Client: The target is a bacterial MIP18 family-like domain-containing protein: MNEKLIGAVLEKLREVMDPETGVDVVRMRLIENLVCDEDGDISYTFRPSSPLCPIAVPLAMEIIQAVSDVPGVNRQHMQVVDYVQADQLNALLKTILQS

The starting nanobody, numbered sequentially along its chain, is: QVQLQESGGGLVQAGGSLRLSCTTSGRGVTLEAASWFRQAPGEEREFVGAINVRRGSEDYADSVKGRFTISRDNAKNTFYLQMNSLKTEDTAVYYCAALISSPLGGKAYGLYWGQGTQVTVSS

The predicted pose of the binder on its target:
């Protein structure tokens, strides 16, 4: 487990605000199960604040960009849960996040 | 307002080919990723394939790999599903879906579905 990289990712994610609340996604607990291997491959769960969150897709893309900007992150995988279009979004994100 | 419209469905004999189209409406939008799903009667909706428009990477369900190809025409905001060597088990309603960005209000992203087009493969 690369704890230093995980810490850097969490710090970067504190810059990502939910525009409806004005609170960062880390404090809102929208990011769960964050893990990183020795190669800098990172995985995490994104849980929108509600199943019908109208900003879930733009917020997910902002989270992805923030994670990709952290030095040392190689690949990332986001699993979206508790969202009405989770299956569709996860399929498209898998394609977007493949290099 | 962005809308997706499928076309090209129909009746085809096993072993045949069919090309589905999905056209996006809306001005100033960018297609980020494109995908196809299908649903046979009494079954859950199944992933068929997807492409990352910017990077060109592709992913397909094992059941269609080598037979189906997704392509795009950026000039028309249209993407396609080329279906070859069709089997009766490919019979389903096919749905296109897309991740689309717009410059309105910054980088706004949306997920959009089409209404579906019927593909029937007869033996």
């Amino acid at each position: 487990m690369n704890e230093k990289l995980i810490g850097a990712v969490l710090e970067k994610l504190r810059e990502v605000m939910d525009p409806e609340t004005g609170v960062d996604v880390v404090r809102m607990r929208l990011i769960e199960n964050l893990v990183c291997d020795e190669d800098g491959d990172i995985s995490y769960t994104f849980r929108p604040s509600s199943p019908l969150c109208p900003i879930a897709v733009p917020l997910a893309m902002e989270i992805i960009q923030a994670v990709s900007d952290v030095p040392g992150v190689n690949r990332q995988h986001m699993q979206v849960v508790d969202y009405v279009q989770a299956d569709q979004l996860n399929a498209l994100l898998k394609t977007i996040l493949q290099s | 307002q962005v809308q997706l419209q499928e076309s090209g469905g129909g009746l085809v004999q096993a072993g045949g080919s069919l090309r589905l189209s999905c056209t996006t409406s809306g001005r100033g939008v960018t297609l980020e990723a494109a995908s196809w799903f299908r649903q046979a009667p009494g079954e859950e909706r199944e992933f068929v394939g997807a492409i990352n428009v910017r990077r060109g990477s592709e992913d397909y369900a094992d059941s269609v790999k080598g037979r189906f190809t997704i392509s795009r025409d950026n000039a028309k905001n249209t993407f396609y599903l080329q279906m070859n060597s069709l089997k009766t088990e490919d019979t389903a309603v096919y749905y296109c879906a897309a991740l689309i960005s717009s410059p309105l209000g910054g980088k706004a992203y949306g997920l959009y579905w089409g209404q579906g087009t019927q593909v029937t493969v007869s033996s």

Consultant: All structures and binding effects here are computed predictions, with no experimental test behind them.

Client: How does the mutant E32Y/L99I fare?

Consultant: Predicted binding is improved, and this becomes the working design. In the binder's CDR3, Ile99 keeps leucine's contacts with target Met61 and Ile96 and adds Leu92, a suitably hydrophobic partner. Position 32 in CDR1 has no stable contact as either glutamate or tyrosine. Binder Asn52 also gains a hydrogen bond to the backbone of target Thr95. Neither replacement can be credited separately.

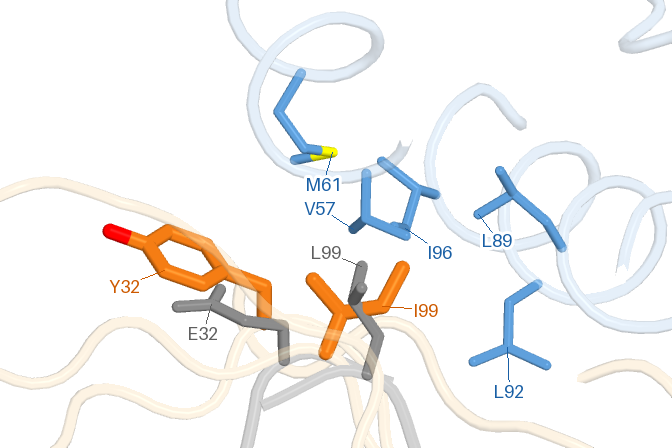
E32Y/L99I is shown with old side chains in gray, new ones in orange, and target Val57, Met61, Leu89, Leu92 and Ile96 in blue. Dashes in these pictures mark polar contacts in a single prediction; the description keeps to bonds found in a majority of the models.

Client: What about G110I?

Consultant: Predicted binding is sharply reduced. Binder Gly110 in CDR3 only grazes target Val57, and with isoleucine there the nanobody cannot be placed reliably. The loop may need glycine's small size or backbone freedom.

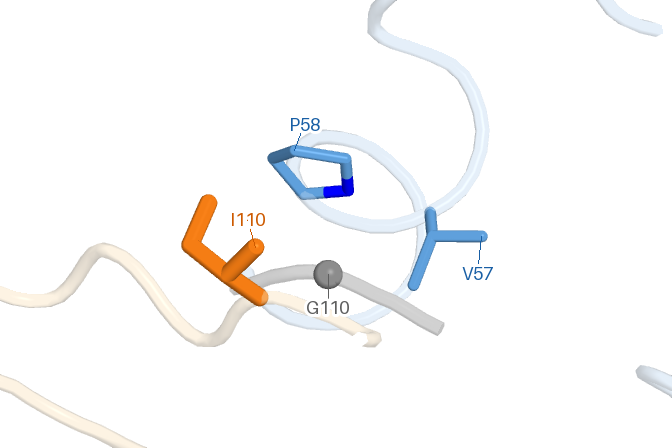
G110I is shown with target Val57 and Pro58.

Client: And G110A?

Consultant: It reduces predicted binding, so glycine stays. Alanine still just brushes target Val57, but binder Asn52 loses its hydrogen bond and packing with target Thr95, and binder Tyr109 leaves target Pro58. Even one methyl group seems to shift how the nanobody sits.

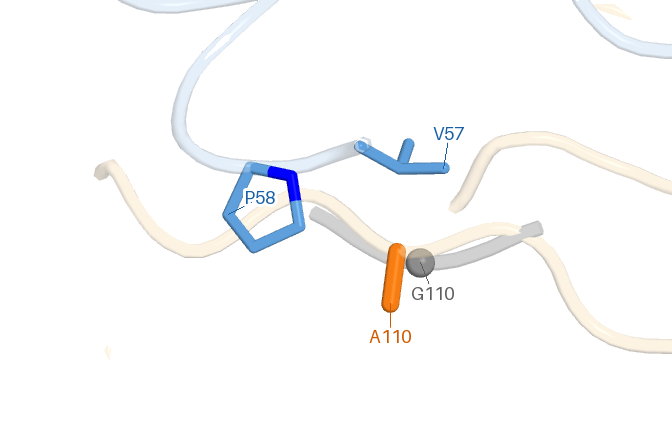
G110A appears beside target Val57 and Pro58.

Client: What does N52D/Y109I do?

Consultant: It improves predicted binding, and both replacements enter the working design. In CDR2, Asp52 rests against target Ile96, giving up asparagine's hydrogen bonds to the Thr95 and Ile96 backbone. In CDR3, Tyr109 lay against target Pro58 and Met61, whereas the smaller isoleucine only skims Pro58.

Elsewhere, binder Tyr32 reaches target Met61, binder Asp59 meets target Thr95, and binder Lys107 forms a salt bridge with target Glu62, while binder Ile99 loses target Ile96. The benefit may come from this wider rearrangement, but each replacement's share is unknown.

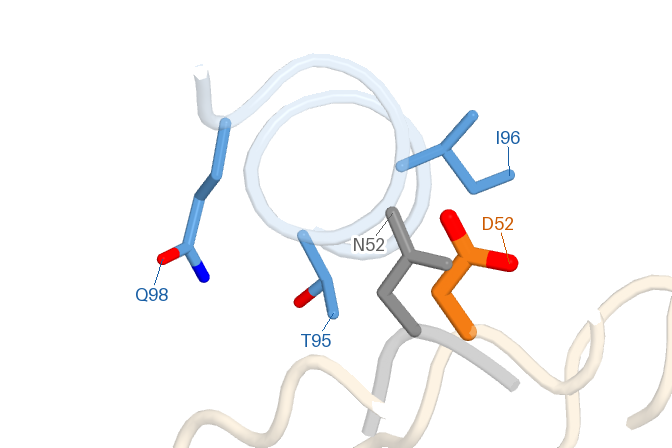
N52D is shown with target Thr95, Ile96 and Gln98.

Client: How does G106D/L111I compare?

Consultant: Predicted binding is greatly reduced. Binder Gly106 had no lasting contact, while Leu111 lay against the hydrophobic target residues Val57 and Leu92. The mutant has no trustworthy bound arrangement, so its contacts cannot show which CDR3 replacement is responsible.

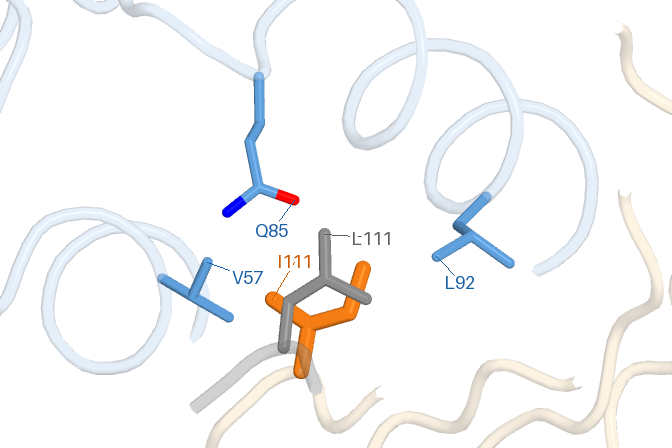
L111I is drawn with target Val57, Gln85 and Leu92.

Client: And I99L/L111I?

Consultant: This mutant also has much reduced predicted binding. Binder position 99 keeps target Leu92 but loses Val57, while Ile111 keeps both and adds target Leu89. Binder Tyr32, Ser35 and Asp52 lose their respective contacts with target Met61, Leu92 and Ile96. Leucine and isoleucine differ only in branching, so shape seems to matter along with hydrophobicity.

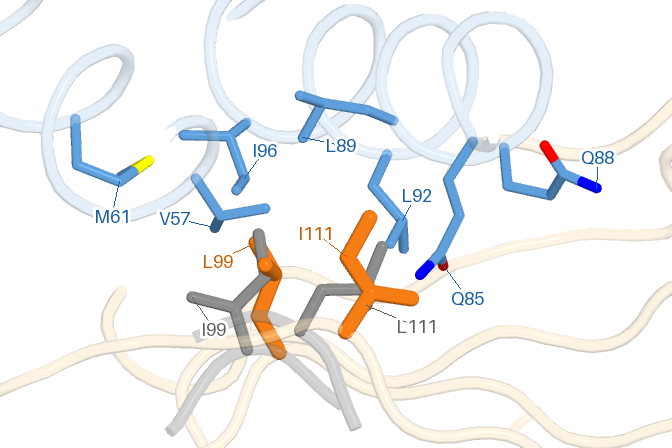
I99L/L111I is shown among target residues including Val57, Met61, Leu89 and Leu92.

Client: What happens with G106D alone?

Consultant: Predicted binding is reduced, though less than when L111I accompanies it. Neither glycine nor aspartate holds a target contact here. However, binder Lys107 loses its salt bridge to target Glu62, and target Met61 trades binder Ala108 for Ile109. The added charge or lost flexibility may disturb the loop.

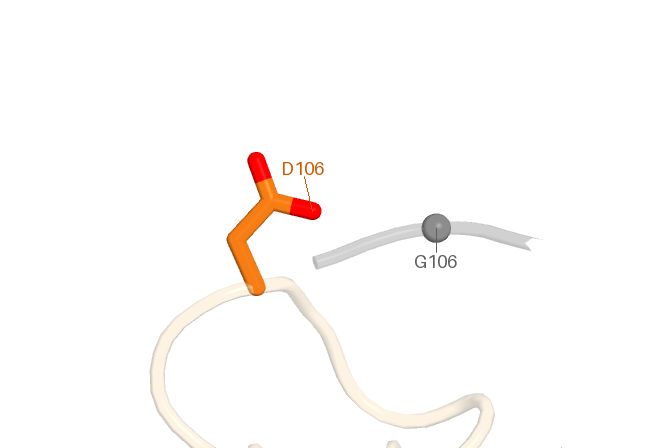
G106D is shown with the old binder laid onto the new pose and no target residue near enough to draw.

Client: What about E58L/L111I?

Consultant: Predicted binding is heavily reduced, with no dependable placement on the target. Binder Glu58 in CDR2 had only brushed target Gln98, while Leu111 met target Val57 and Leu92. L111I has now fared badly in three pairings, which casts suspicion on it without clearing E58L.

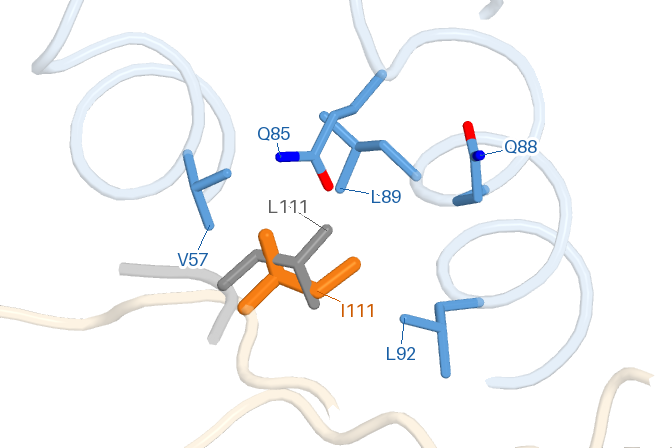
L111I appears with target Val57, Gln85, Gln88, Leu89 and Leu92.

Client: How does P103L do?

Consultant: It reduces predicted binding. Neither side chain at this CDR3 position steadily touches the target, yet binder Leu111 loses target Leu92, and binder Ile109 takes over from Ala108 against target Met61. Proline's rigid ring may help hold the loop's shape.

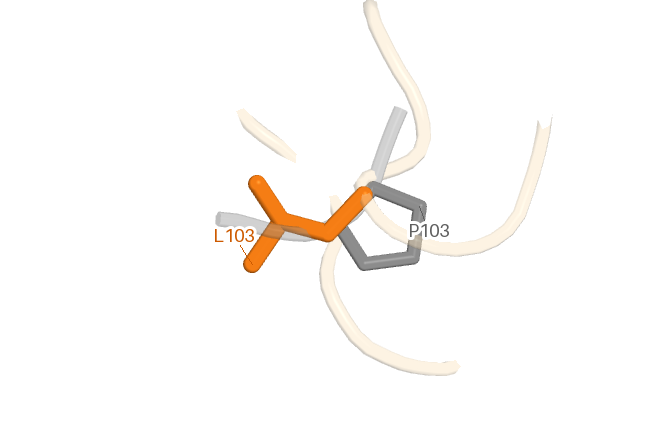
P103L is shown with no target residue within drawing range.

Client: And I99L by itself?

Consultant: Predicted binding is improved, so the working design returns to Leu99. It lies against target Met61, where isoleucine met target Val57 and Leu92. Binder Ile109 also gains Met61 as binder Tyr32 loses it. The contact between binder Ala33 and target Ile96 goes, as does the bridge from binder Lys107 to target Glu62.

Two aliphatic side chains around the flexible, nonpolar methionine may outweigh those losses. The earlier gain with Ile99 could have come from E32Y or depended on different neighbors. This result also points to L111I as the damaging part of I99L/L111I.

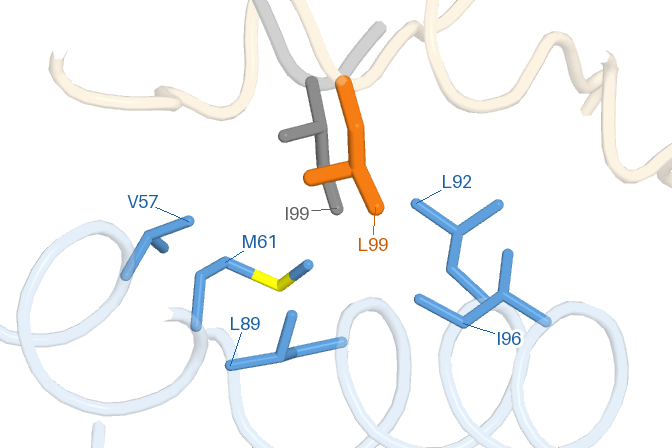
I99L is shown with target Val57, Met61, Leu89, Leu92 and Ile96.

Client: What does L99Y/G110A give?

Consultant: Strongly reduced predicted binding, with no reliable model of the complex. Binder Leu99 had met target Met61, and Gly110 had grazed target Val57. Tyrosine may be too bulky, but G110A was already unfavorable alone, so both could contribute.

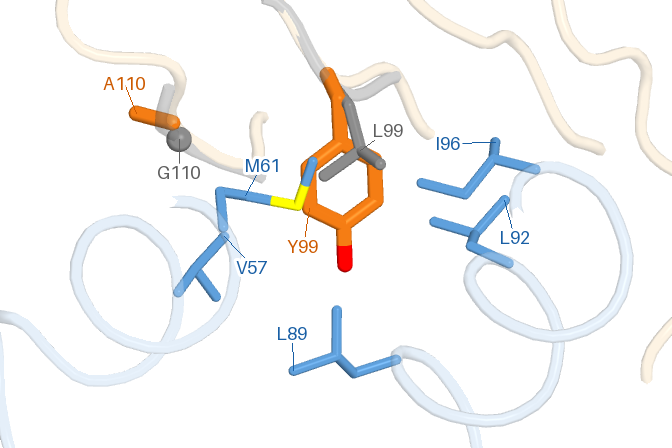
L99Y/G110A is laid onto the earlier design's pose, with target Val57, Met61, Leu89, Leu92 and Ile96.

Client: What about S101Y?

Consultant: Predicted binding is greatly reduced. Neither serine nor tyrosine at this CDR3 position has a stable target contact, so the contacts do not explain the loss. A large ring might alter the loop's conformation.

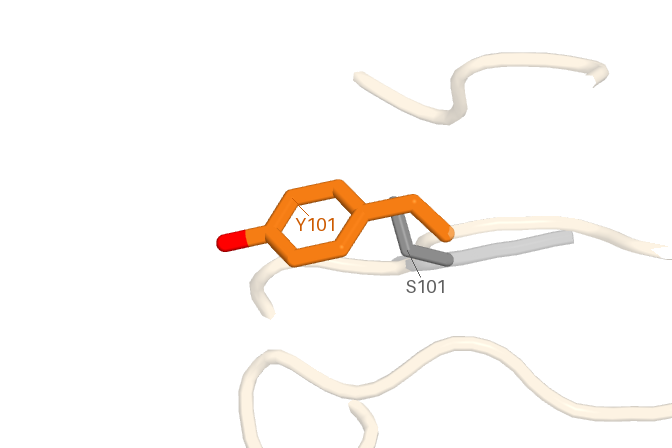
S101Y is pictured with no target residue close enough to include.

Client: How does E58T/I109D fare?

Consultant: The pair reduces predicted binding substantially. Binder Thr58 lacks glutamate's light contacts with target Thr95 and Gln98, and Asp109 meets target Pro58 instead of Met61. Binder Tyr32 regains Met61 and binder Trp113 hydrogen-bonds to target Gln85, but binder Asp59 and Leu111 lose target Thr95 and Val57, respectively. A carboxylate probably suits this nonpolar patch poorly, though its effect is not isolated.

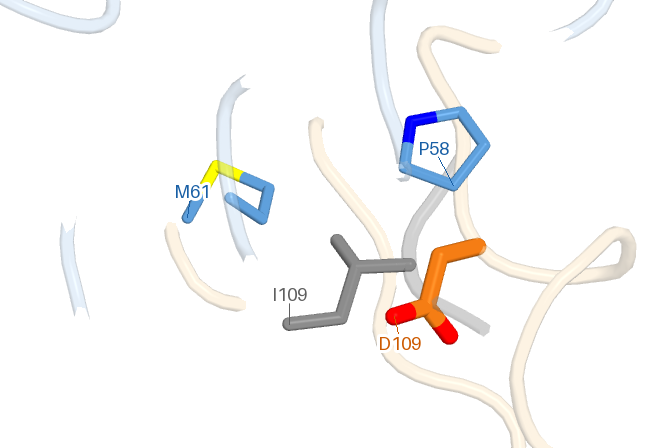
I109D is shown beside target Pro58 and Met61.

Client: And L99H/I109A?

Consultant: Predicted binding is severely reduced, and the mutant's position on the target is uncertain. Both original binder side chains rested against target Met61. Histidine is more polar and alanine much shorter, so together they plausibly strip away that hydrophobic cover.

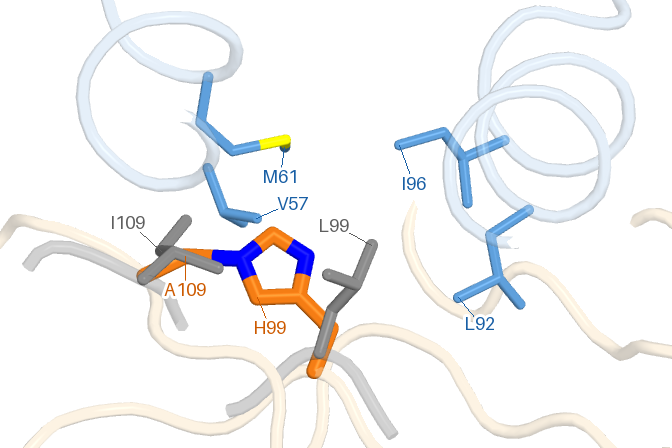
L99H/I109A is overlaid on the earlier design's pose, with target Val57, Met61, Leu92 and Ile96.

Client: What happens with L99Y/I109Y?

Consultant: Again predicted binding is much reduced, and no convincing complex emerges. Two aromatic rings may crowd target Met61 where leucine and isoleucine fitted. Earlier designs accommodated binder Tyr109, so Tyr99 or the combination is the likelier problem.

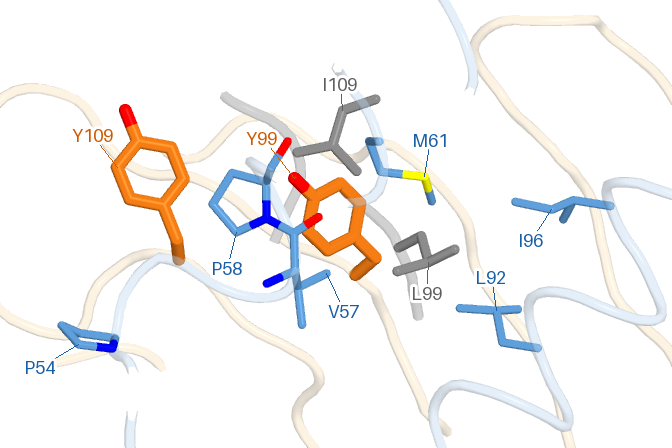
L99Y/I109Y appears with target Pro54, Val57, Pro58, Met61, Leu92 and Ile96.

Client: What does E58M do?

Consultant: It reduces predicted binding by a wide margin. Binder Glu58 only skimmed target Thr95 and Gln98, and methionine makes no lasting contact. That small difference hardly explains the result, but it suggests that losing glutamate may also have hurt the mutants carrying E58L and E58T.

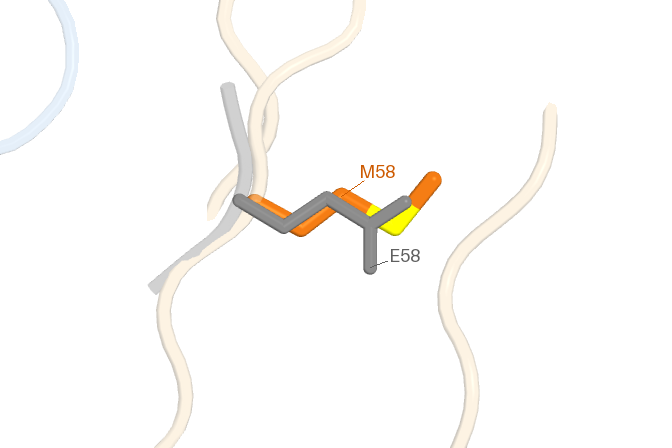
E58M is shown without target residues, as none is close enough.

Client: How about L111Y?

Consultant: Predicted binding is sharply reduced. Binder Leu111 sat against target Val57, and the tyrosine mutant cannot be placed with confidence. Given the isoleucine results too, this site appears to need leucine's particular size and branching.

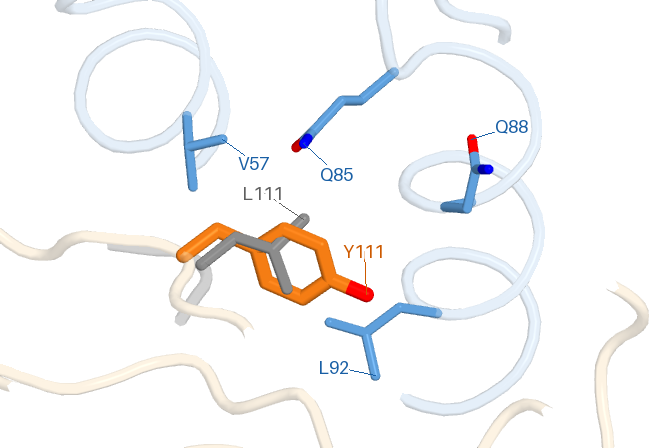
L111Y is drawn with target Val57, Gln85, Gln88 and Leu92.

Client: And S35G/I109L?

Consultant: This mutant shows reduced predicted binding. Binder Ser35 in CDR1 nestled against target Leu92, which glycine scarcely reaches. Binder Leu109 keeps isoleucine's contact with target Met61, while binder Leu111 shifts from target Val57 to the polar Gln85. Looser packing may be the cost, and either replacement could cause it.

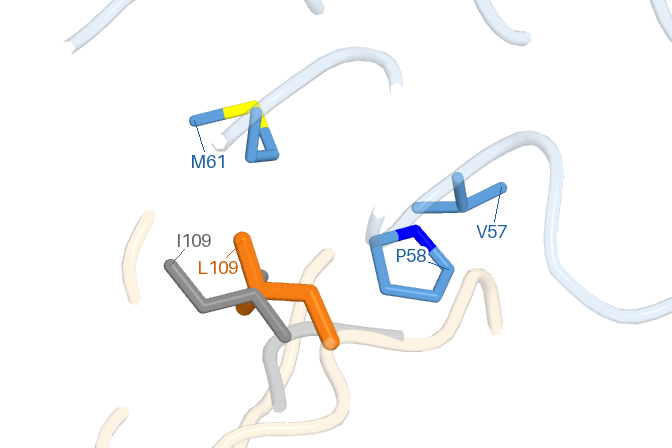
I109L is shown with target Val57, Pro58 and Met61.

Client: What about S35R/D59E?

Consultant: Predicted binding is greatly reduced, leaving no credible bound arrangement. Binder Ser35 had touched target Leu92, while binder Asp59 formed a salt bridge with target Lys94 and leaned on Thr95. A long, charged arginine probably fits poorly beside leucine, and glutamate keeps aspartate's charge but changes its reach. Their effects cannot be separated, and neither is kept.

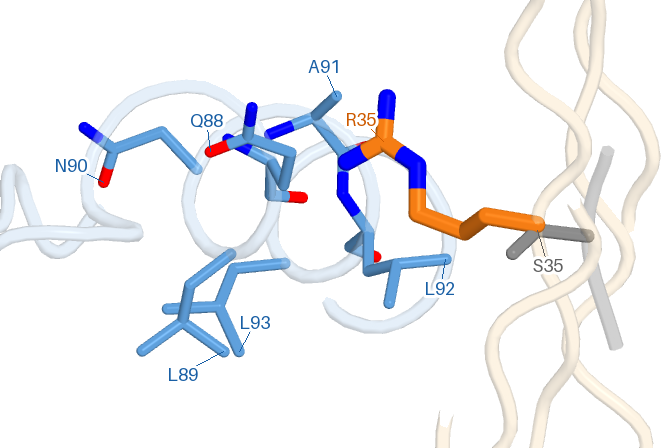
S35R is laid onto the earlier design's pose, beside target residues Gln88 through Leu93.

Client: Which design comes out best overall?

Consultant: The one carrying E32Y/N52D/Y109I, with position 99 back at leucine. Its predicted binding is greatly improved over the start, and its interface is modeled with moderate confidence. Its sequence is: QVQLQESGGGLVQAGGSLRLSCTTSGRGVTLYAASWFRQAPGEEREFVGAIDVRRGSEDYADSVKGRFTISRDNAKNTFYLQMNSLKTEDTAVYYCAALISSPLGGKAIGLYWGQGTQVTVSS

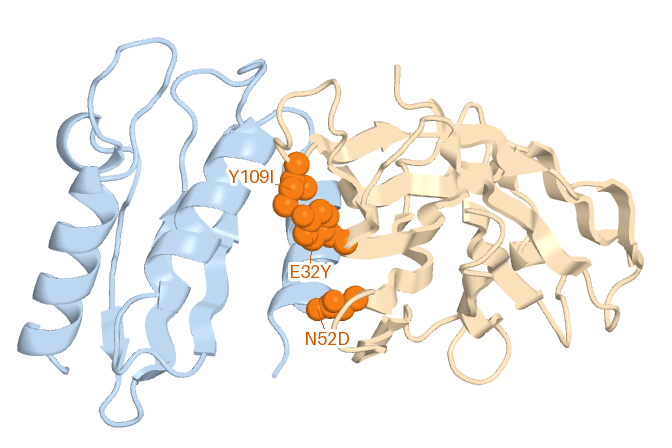
The whole final complex shows the target in pale blue and the binder in pale orange, with the E32Y/N52D/Y109I side chains as orange spheres.

Client: What does this target want from a binder?

Consultant: The predictions favor closely fitted aliphatic side chains against its helices: binder Leu99 and Ile109 on target Met61, and binder Leu111 on target Val57. They also favor keeping the small binder Ser35 beside target Leu92, binder Asp52 against target Ile96, and binder Asp59 paired with target Lys94, although those three positions change only alongside others.

Binder Phe37, Phe47 and Trp113 provide an aromatic surface for target Gln88 and Ala91, and binder Ala50 meets target Thr95. Binder Glu44 lies near the similarly charged target Asp87, a possible repulsion. No mutant probes these positions.

The predictions also favor retaining binder Glu58, Ser101, Pro103, Gly106 and Gly110, despite their having little or no direct contact. They argue against isoleucine or tyrosine at binder position 111 and, on the evidence of paired replacements, against aromatic rings at 99, aspartate or alanine at 109, and arginine or glycine at 35.